# Fitting a minibinder to a Treponema FMN reductase

The surface this binder covers on the NADPH-dependent FMN reductase from Treponema is a hydrophobic patch, rich in phenylalanine and proline and bordered by lysines and arginines. A 64-residue minibinder meets it with two helices and the loops at either end of its chain. All structures and binding effects described here are computed, and none has been measured.

Target sequence: MKILILNASPKPLGTISQMLKFLEDEIRRKNPSAEIENIRVSSLKFSACTGCMKCRSCGKCVFAGDDADVAGEKIASADFLVVASPCWWGNMTGSLKSLFDRNVFRLMGESKHGIPLALLKGKEAAIVTACTTPFPFNVICRQSPGVFSSIGEILKSAGIKITAKICASGTKQKPGLTMSRKRKIVKVAKKI

Starting binder: MIFAYLDEDEAYELSVVIFRELIRLAKEEVEKDGSEAARAILAALQTMLEDVIKFYRETNGDDQ

Predicted starting complex, target first:
């Protein structure tokens, strides 16, 4: 089983990164043969999509070979995705969004009748987010839900089934791994 | 703020108690006054509680 972790947090020791390390360890404990790759999105060097639409006709991006293109190949070959992002402006990070924008041709096709085709059916995903705003204020102010809805729209459009969502809230005063966060991560690892 | 120091499960439980009490008081205000403002406040509180419950269930593995 190939598992790809997209870590959009720019903080290598932050709460999201700690949660993802714990998740990796739980997955390996349950399935020692799992192939797990962890990509730090902030470390990728790539140009944003220019909207040229050339990939629709030729099946590859004009920036082929850059870090976004390589990451896109890994997304397409994975059986399970873990998509993790902090909550920035009620949304995922700009760099994660840009990575997905560069890979539309891998996520969605088009039938000869112009009907959108999901290209990644059969894959599954979990979404992980964190925010400094404590619960329930992260919800009523539409912060954390925006991360799930924005990433969720992309994954569902590609035909990827979302099997789990994790949110760590109030991370300023309660950073890192709490017992509640560990418990949720163990649950997610069981579904993989 | 006390919520910042609560575990997410404890913060959820406290939130539900608070929202249910606020909704009870808002319903009393609608019964007494019936104004459009009183009804809007009640509706907003009900929506907030629904969103909080849905989010908690989704992030604890209860829902997809």
């Amino acid at each position: 089983m190939k598992i790809l972790i997209l870590n959009a947090s720019p903080k290598p020791l932050g709460t999201i990164s700690q949660m993802l390390k714990f998740l990796e360890d739980e997955i390996r404990r349950k399935n020692p043969s799992a192939e797990i790759e962890n990509i730090r999105v902030s470390s990728l060097k790539f140009s944003a999509c220019t909207g040229c639409m050339k990939c629709r006709s030729c099946g590859k991006c004009v920036f082929a070979g850059d870090d976004a293109d390589v990451a896109g190949e890994k997304i397409a070959s994975a059986d399970f995705l873990v998509v993790a992002s902090p909550c920035w402006w009620g949304n995922m990070t700009g760099s994660l969004k840009s990575l997905f924008d560069r890979n539309v041709f891998r996520l969605m096709g088009e039938s000869k009748h112009g009907i959108p085709l999901a290209l990644l059916k059969g894959k599954e995903a979990a979404i992980v987010t964190a925010c400094t705003t404590p619960f329930p204020f992260n919800v009523i102010c539409r912060q954390s839900p925006g991360v799930f809805s924005s990433i969720g729209e992309i994954l569902k459009s590609a035909g990827i089934k979302i099997t789990a969502k994790i949110c760590a809230s109030g991370t300023k005063q309660k950073p890192g791994l709490t017992m509640s966060r560990k418990r949720k991560i163990v649950k997610v690892a069981k579904k993989i | 703020m006390i919520f910042a120091y609560l575990d997410e499960d404890e913060a959820y439980e406290l939130s539900v108690v608070i929202f249910r009490e606020l909704i009870r008081l808002a319903k009393e205000e609608v019964e007494k006054d019936g104004s459009e403002a009183a009804r809007a406040i009640l509706a907003a509180l009900q929506t907030m509680l629904e969103d909080v419950i849905k989010f908690y269930r989704e992030t604890n593995g209860d829902d997809q």

Binder F55 sits among target F135, V139, S144, P145, F148 and C167, while binder F19 and M48 rest on target I140. Each trial makes one or more substitutions in the template, meaning the best design so far, and is compared with it.

## Trial 1: positions 3, 7, 15 and 19

Changing F to Q at position 3, D to I at 7, S to N at 15 and F to L at 19 greatly reduces predicted binding. In the template, binder F3 lies against target P134, P136 and F137, and binder S15 and F19 touch target P136 and I140. The variant has no reliable modelled pose, so its contacts are unknown. Losing two aromatic rings from a hydrophobic interface is a plausible cause.

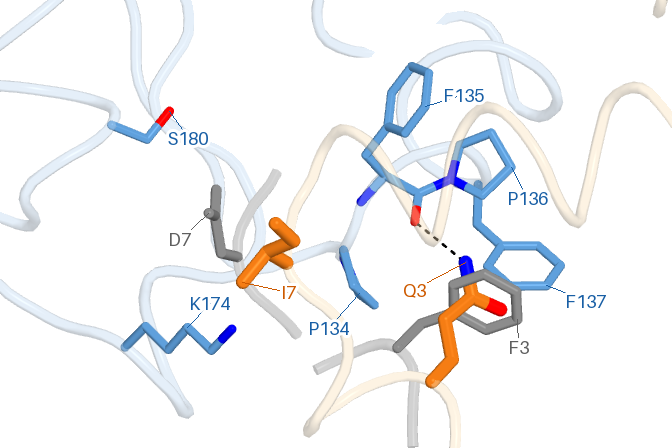
F to Q at position 3 and D to I at 7 near target P134, P136, F137 and K174, with old side chains gray, new ones orange and target residues blue. These views use one predicted model apiece and draw its polar contacts as dashes; the text goes by what most predictions agree on, which may be fewer bonds.

## Trial 2: position 52

V to I at position 52 is predicted to be neutral. This residue in the second helix keeps its hold on target F135 and P136 and trades target V139 for I140. The patch seems to accept either branched side chain.

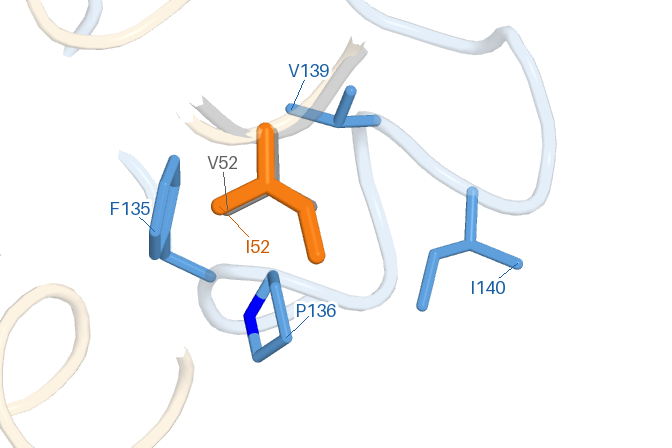
V to I at position 52, with target F135, P136, V139 and I140.

## Trial 3: positions 6, 55, 58 and 61

With L to S at position 6, F to L at 55, E to M at 58 and G to D at 61, the design is predicted to bind far worse. No trustworthy pose emerges. Leucine may fill the hydrophobic site of binder F55 poorly, and methionine cannot reproduce the salt bridge from binder E58 to target K165, but neither effect is isolated.

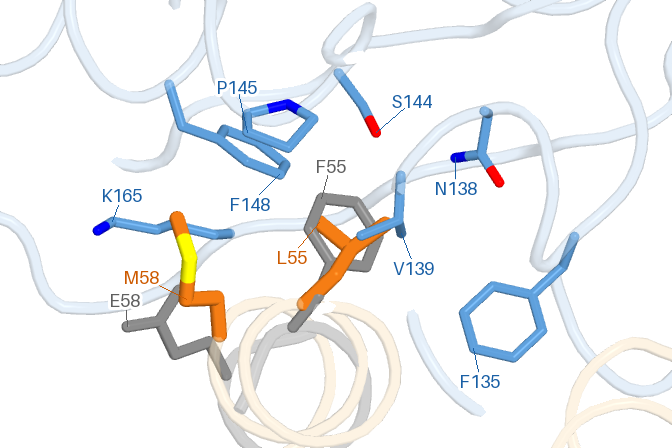
F to L at position 55 and E to M at 58, with target F135, V139, P145, F148 and K165.

## Trial 4: positions 15, 33, 41 and 61

Together, S to A at position 15, D to E at 33, I to T at 41 and G to Q at 61 leave predicted binding essentially unchanged. Binder A15 meets target P136 as serine did, and positions 33 and 41 make no lasting contact. Where glycine only grazed target K191, glutamine hydrogen-bonds to it and to the backbone of target K165, with no net gain for the set.

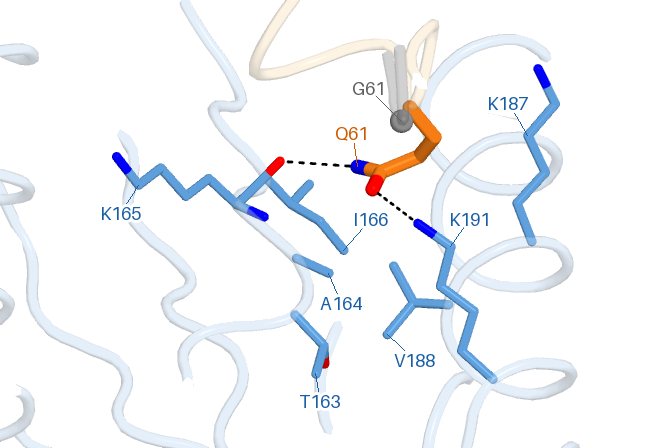
G to Q at position 61, with target K165, K187, V188 and K191.

## Trial 5: positions 1, 6, 59 and 64

Predicted affinity is lower after M to F at position 1, L to M at 6, T to S at 59 and Q to N at 64. The binder's first residue lets go of target P134 and F137, and its last leaves target T163. Serine 59, a methyl group smaller, keeps target F148 but loses K165, and binder F55 loses target F135. A new salt bridge from binder D62 to target K187 apparently cannot offset the thinner packing.

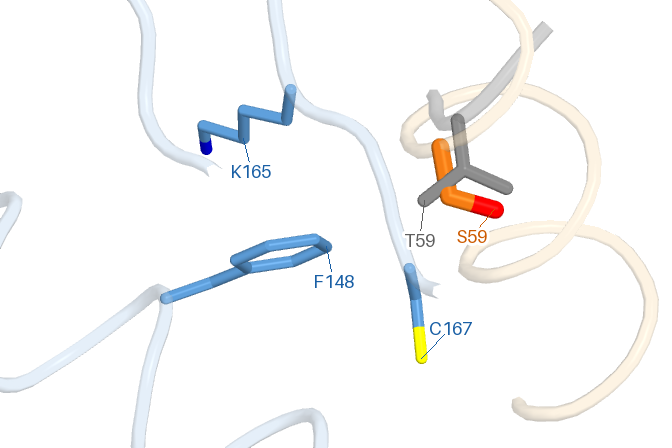
T to S at position 59, with target F148, K165 and C167.

## Trial 6: position 38

A to S at position 38 is predicted to be tolerated, with no real gain. Neither side chain engages the target from this part of the second helix, so the added hydroxyl has no partner across the interface.

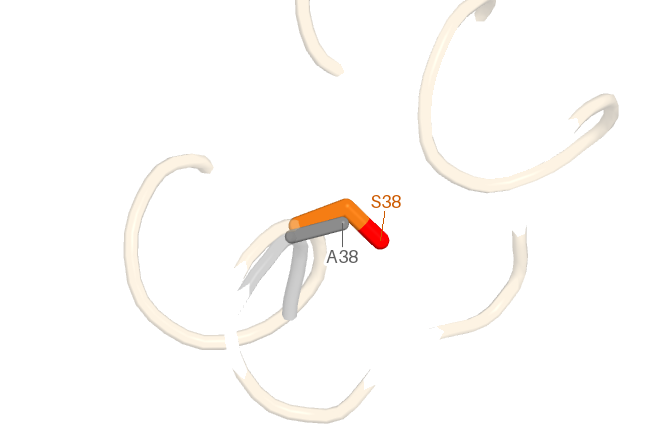
A to S at position 38, with no target residue close enough to draw.

## Trial 7: position 9

Predicted binding is about unchanged by D to E at position 9. The salt bridge to target R183 disappears, binder A11 leaves target F135, and binder E8 switches from target S169 and R181 to K184. These charged pairings look interchangeable, perhaps because several basic side chains lie within reach.

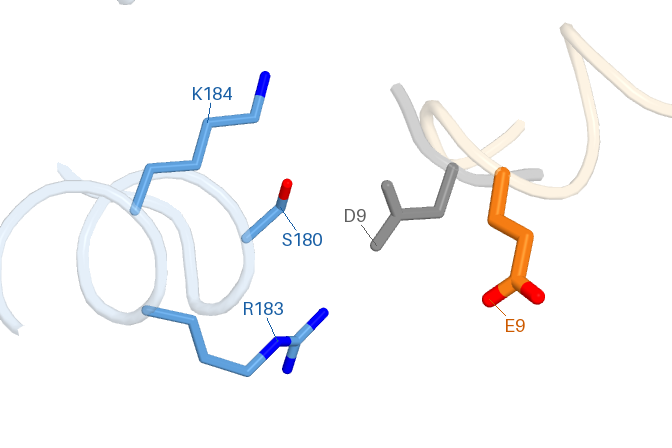
D to E at position 9, with target S180, R183 and K184.

## Trial 8: positions 15, 19, 37 and 50

The combination of S to A at position 15, F to L at 19, A to K at 37 and E to S at 50 is predicted to be deleterious. Binder A15 still touches target P136, and positions 37 and 50 stay clear of the target. Binder E8 and A11 shift as in trial 7. The likeliest cause is that the smaller L19 no longer reaches target I140, although it is not tested alone.

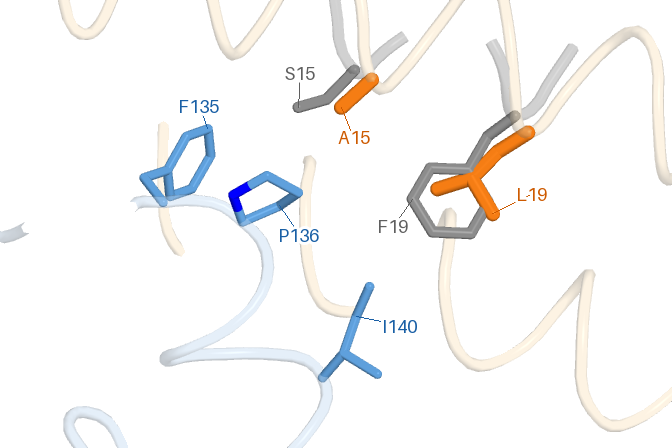
S to A at position 15 and F to L at 19, with target F135, P136 and I140.

## Trial 9: position 8

Shortening E to D at position 8 is predicted to be neutral. Glutamate bonded to target R181 and the backbone of target S169, whereas aspartate pairs with target K184. One basic partner seems about as good as another.

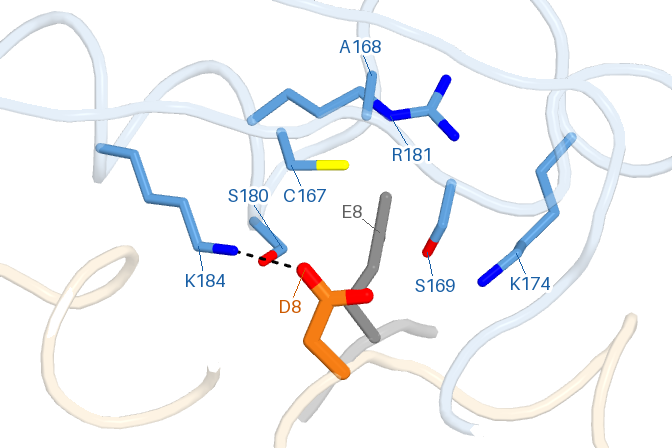
E to D at position 8, with target S169, R181 and K184.

## Trial 10: position 56

Y to F at position 56 leaves predicted affinity much the same. Both rings rest against target F135, suggesting that the tyrosine hydroxyl adds little.

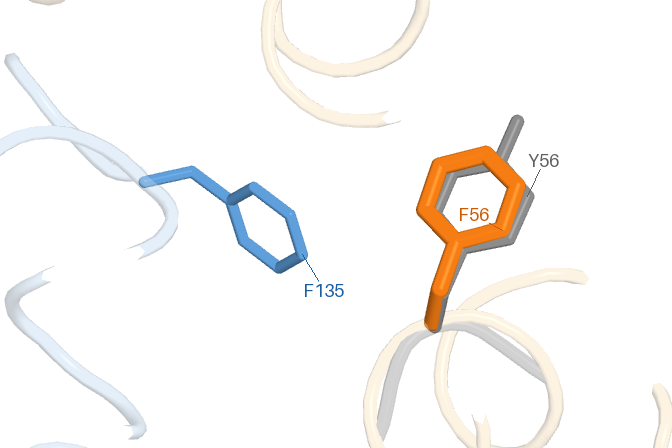
Y to F at position 56, beside target F135.

## Trial 11: positions 5, 6, 8 and 58

A design with Y to D at position 5, L to Y at 6, E to S at 8 and E to V at 58 is predicted to bind worse. The pose shifts. Binder D5 exchanges packing on target Q173 for hydrogen bonds to T178 and S180, binder Y6 settles against target P134, G170 and K174, and binder D7 bonds to target S169. However, positions 8 and 58 lose their salt bridges, binder M1 leaves target P134 and F137, and binder F3 leaves target P136. The new contacts seem a poor exchange.

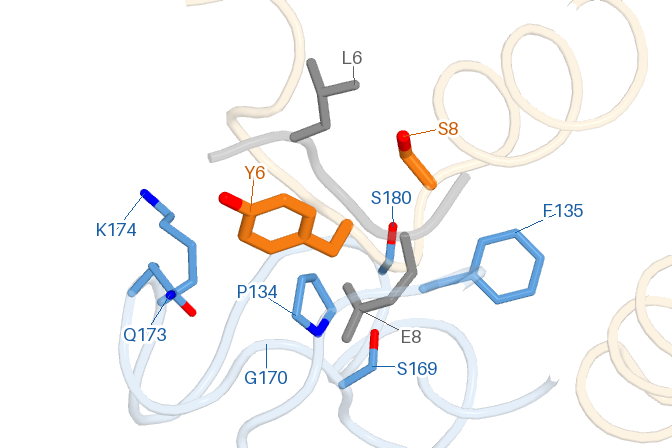
E to S at position 8 and L to Y at 6, with target P134, S169, G170, K174 and S180.

## Trial 12: positions 45, 50, 52 and 61

Predicted binding is improved by L to F at position 45, E to R at 50, V to I at 52 and G to F at 61, and this design becomes the template. Positions 45 and 50 have no steady target partner, and I52 repeats the exchange that was neutral in trial 2.

Binder F61, in the C-terminal loop, now lies against target A164, K187, V188 and K191. Lysine stems are hydrocarbon and can cradle a ring, making F61 the likeliest contributor, though it is not isolated. Binder E8 again moves to target K184, binder T59 gains a backbone hydrogen bond to that lysine, and binder D9 loses target R183.

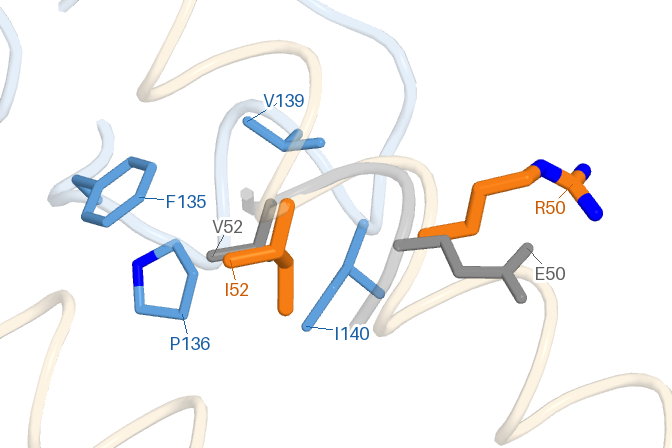
V to I at position 52 and E to R at 50, with target F135, P136, V139 and I140.

## Trial 13: positions 4, 6, 15 and 62

Introducing A to S at position 4, L to E at 6, S to T at 15 and D to E at 62 is predicted to be damaging. Binder position 4 loses target P134 and Q173, position 6 loses a backbone hydrogen bond to target K174, and M1 leaves target P134. Binder T15 keeps target P136, and E62 finds no partner. Despite some added packing by binder I52 and F61, the more polar N-terminal loop appears less well seated.

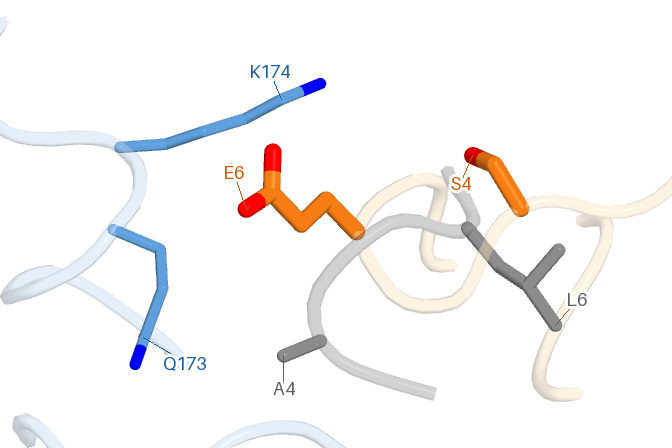
A to S at position 4 and L to E at 6 near target Q173 and K174, with the old binder laid onto the new pose.

## Trial 14: positions 52, 55, 61 and 64

Predicted affinity is far lower with I to L at position 52, F to M at 55, F to Q at 61 and Q to T at 64. Binder M55 keeps target V139, P145 and F148 but loses F135, S144 and C167. Binder L52 and M48 both leave target I140, and binder Y56 leaves target F135. Binder Q61 regains its trial 4 hydrogen bonds but gives up target A164, while position 64 remains marginal. Flexible chains probably cannot replace the broad faces of the two rings.

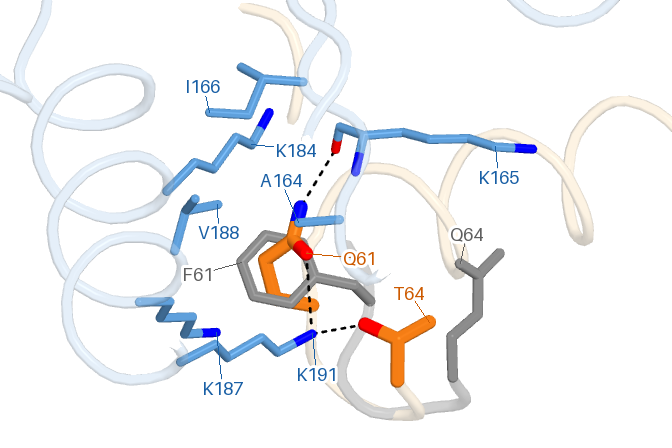
F to Q at position 61 and Q to T at 64, with target A164, K165, K187, V188 and K191.

## Trial 15: position 38

On the current template, A to S at position 38 is predicted to be neutral. The residue again stays off the target, and binder M1 slips from target P134 without evident cost.

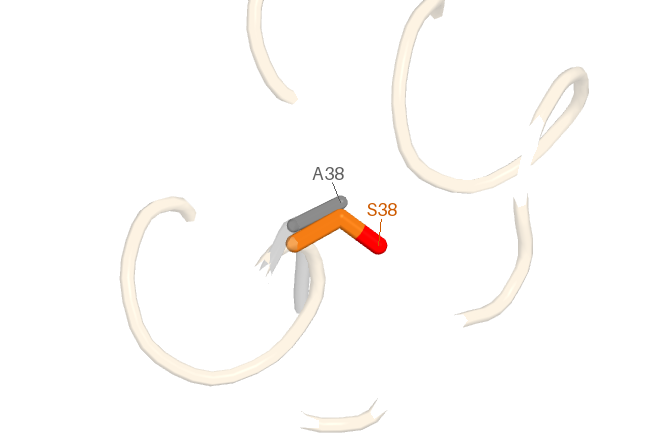
A to S at position 38, with no target residue near enough to show.

## Trial 16: position 62

D to L at position 62 is predicted to be beneficial, and the variant becomes the template. Neither side chain holds a steady target contact. Nearby, binder T59 and F61 gain packing on target I166, while T59 loses its hydrogen bond to target K184 and F61 leaves target V188. Leucine may reposition the loop, but the contacts do not clearly explain the gain.

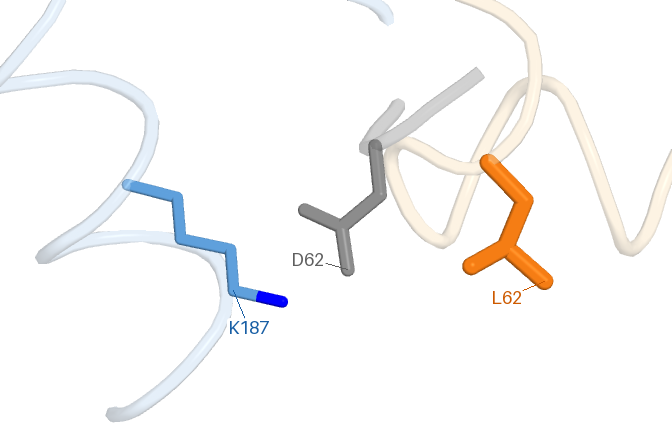
D to L at position 62, near target K187.

## Trial 17: position 15

With S to A at position 15, predicted binding is effectively unchanged. Alanine touches target P136 just as serine does, and binder I52 picks up target V139. The hydroxyl appears dispensable, so the template stays.

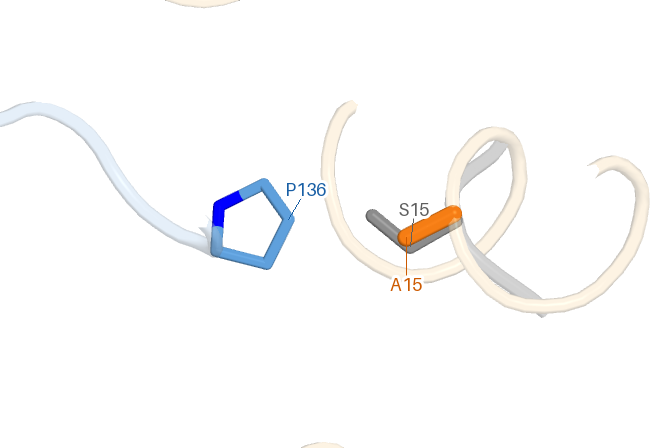
S to A at position 15, beside target P136.

## What this target wants

The best design is that of trial 16, predicted to bind better than the start, with a confidently modelled interface. It carries L to F at position 45, E to R at 50, V to I at 52, G to F at 61 and D to L at 62.

Final binder: MIFAYLDEDEAYELSVVIFRELIRLAKEEVEKDGSEAARAILAAFQTMLRDIIKFYRETNFLDQ

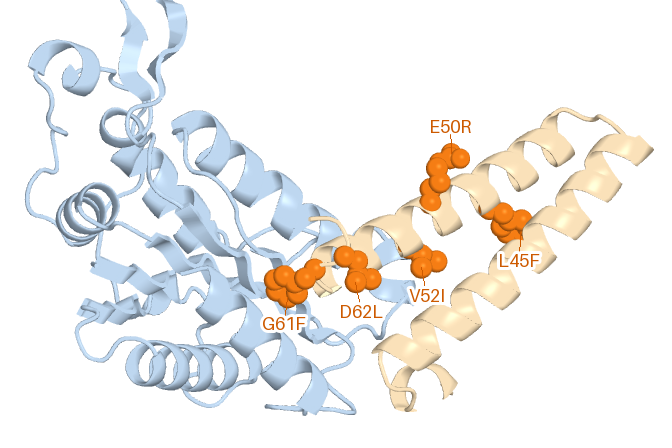
The whole final complex, with the target pale blue, the binder pale orange and side chains that differ from the start as orange spheres.

The predictions favor hydrophobic coverage of the patch from target P134 to F148. Binder F55 is its centerpiece, supported by valine or isoleucine at 52, tyrosine or phenylalanine at 56, and F19 and M48 on target I140. Binder Y12 lies on target F135, and position 15 accepts serine or alanine.

At the edges, they favor keeping binder F3, A4, Y5 and L6 against the target's P134 to F137 stretch and its Q173 and K174 loop. At the other end, they favor binder T59 on target F148, a ring at 61 against target A164, I166 and the neighboring lysines, and leucine over aspartate at 62. Either acid serves at binder positions 8 and 9.

The changes to avoid are replacing the rings at binder positions 3, 19, 55 and 61 and trading packing for polar contacts. Such designs are predicted to bind worse, although the evidence comes from grouped substitutions.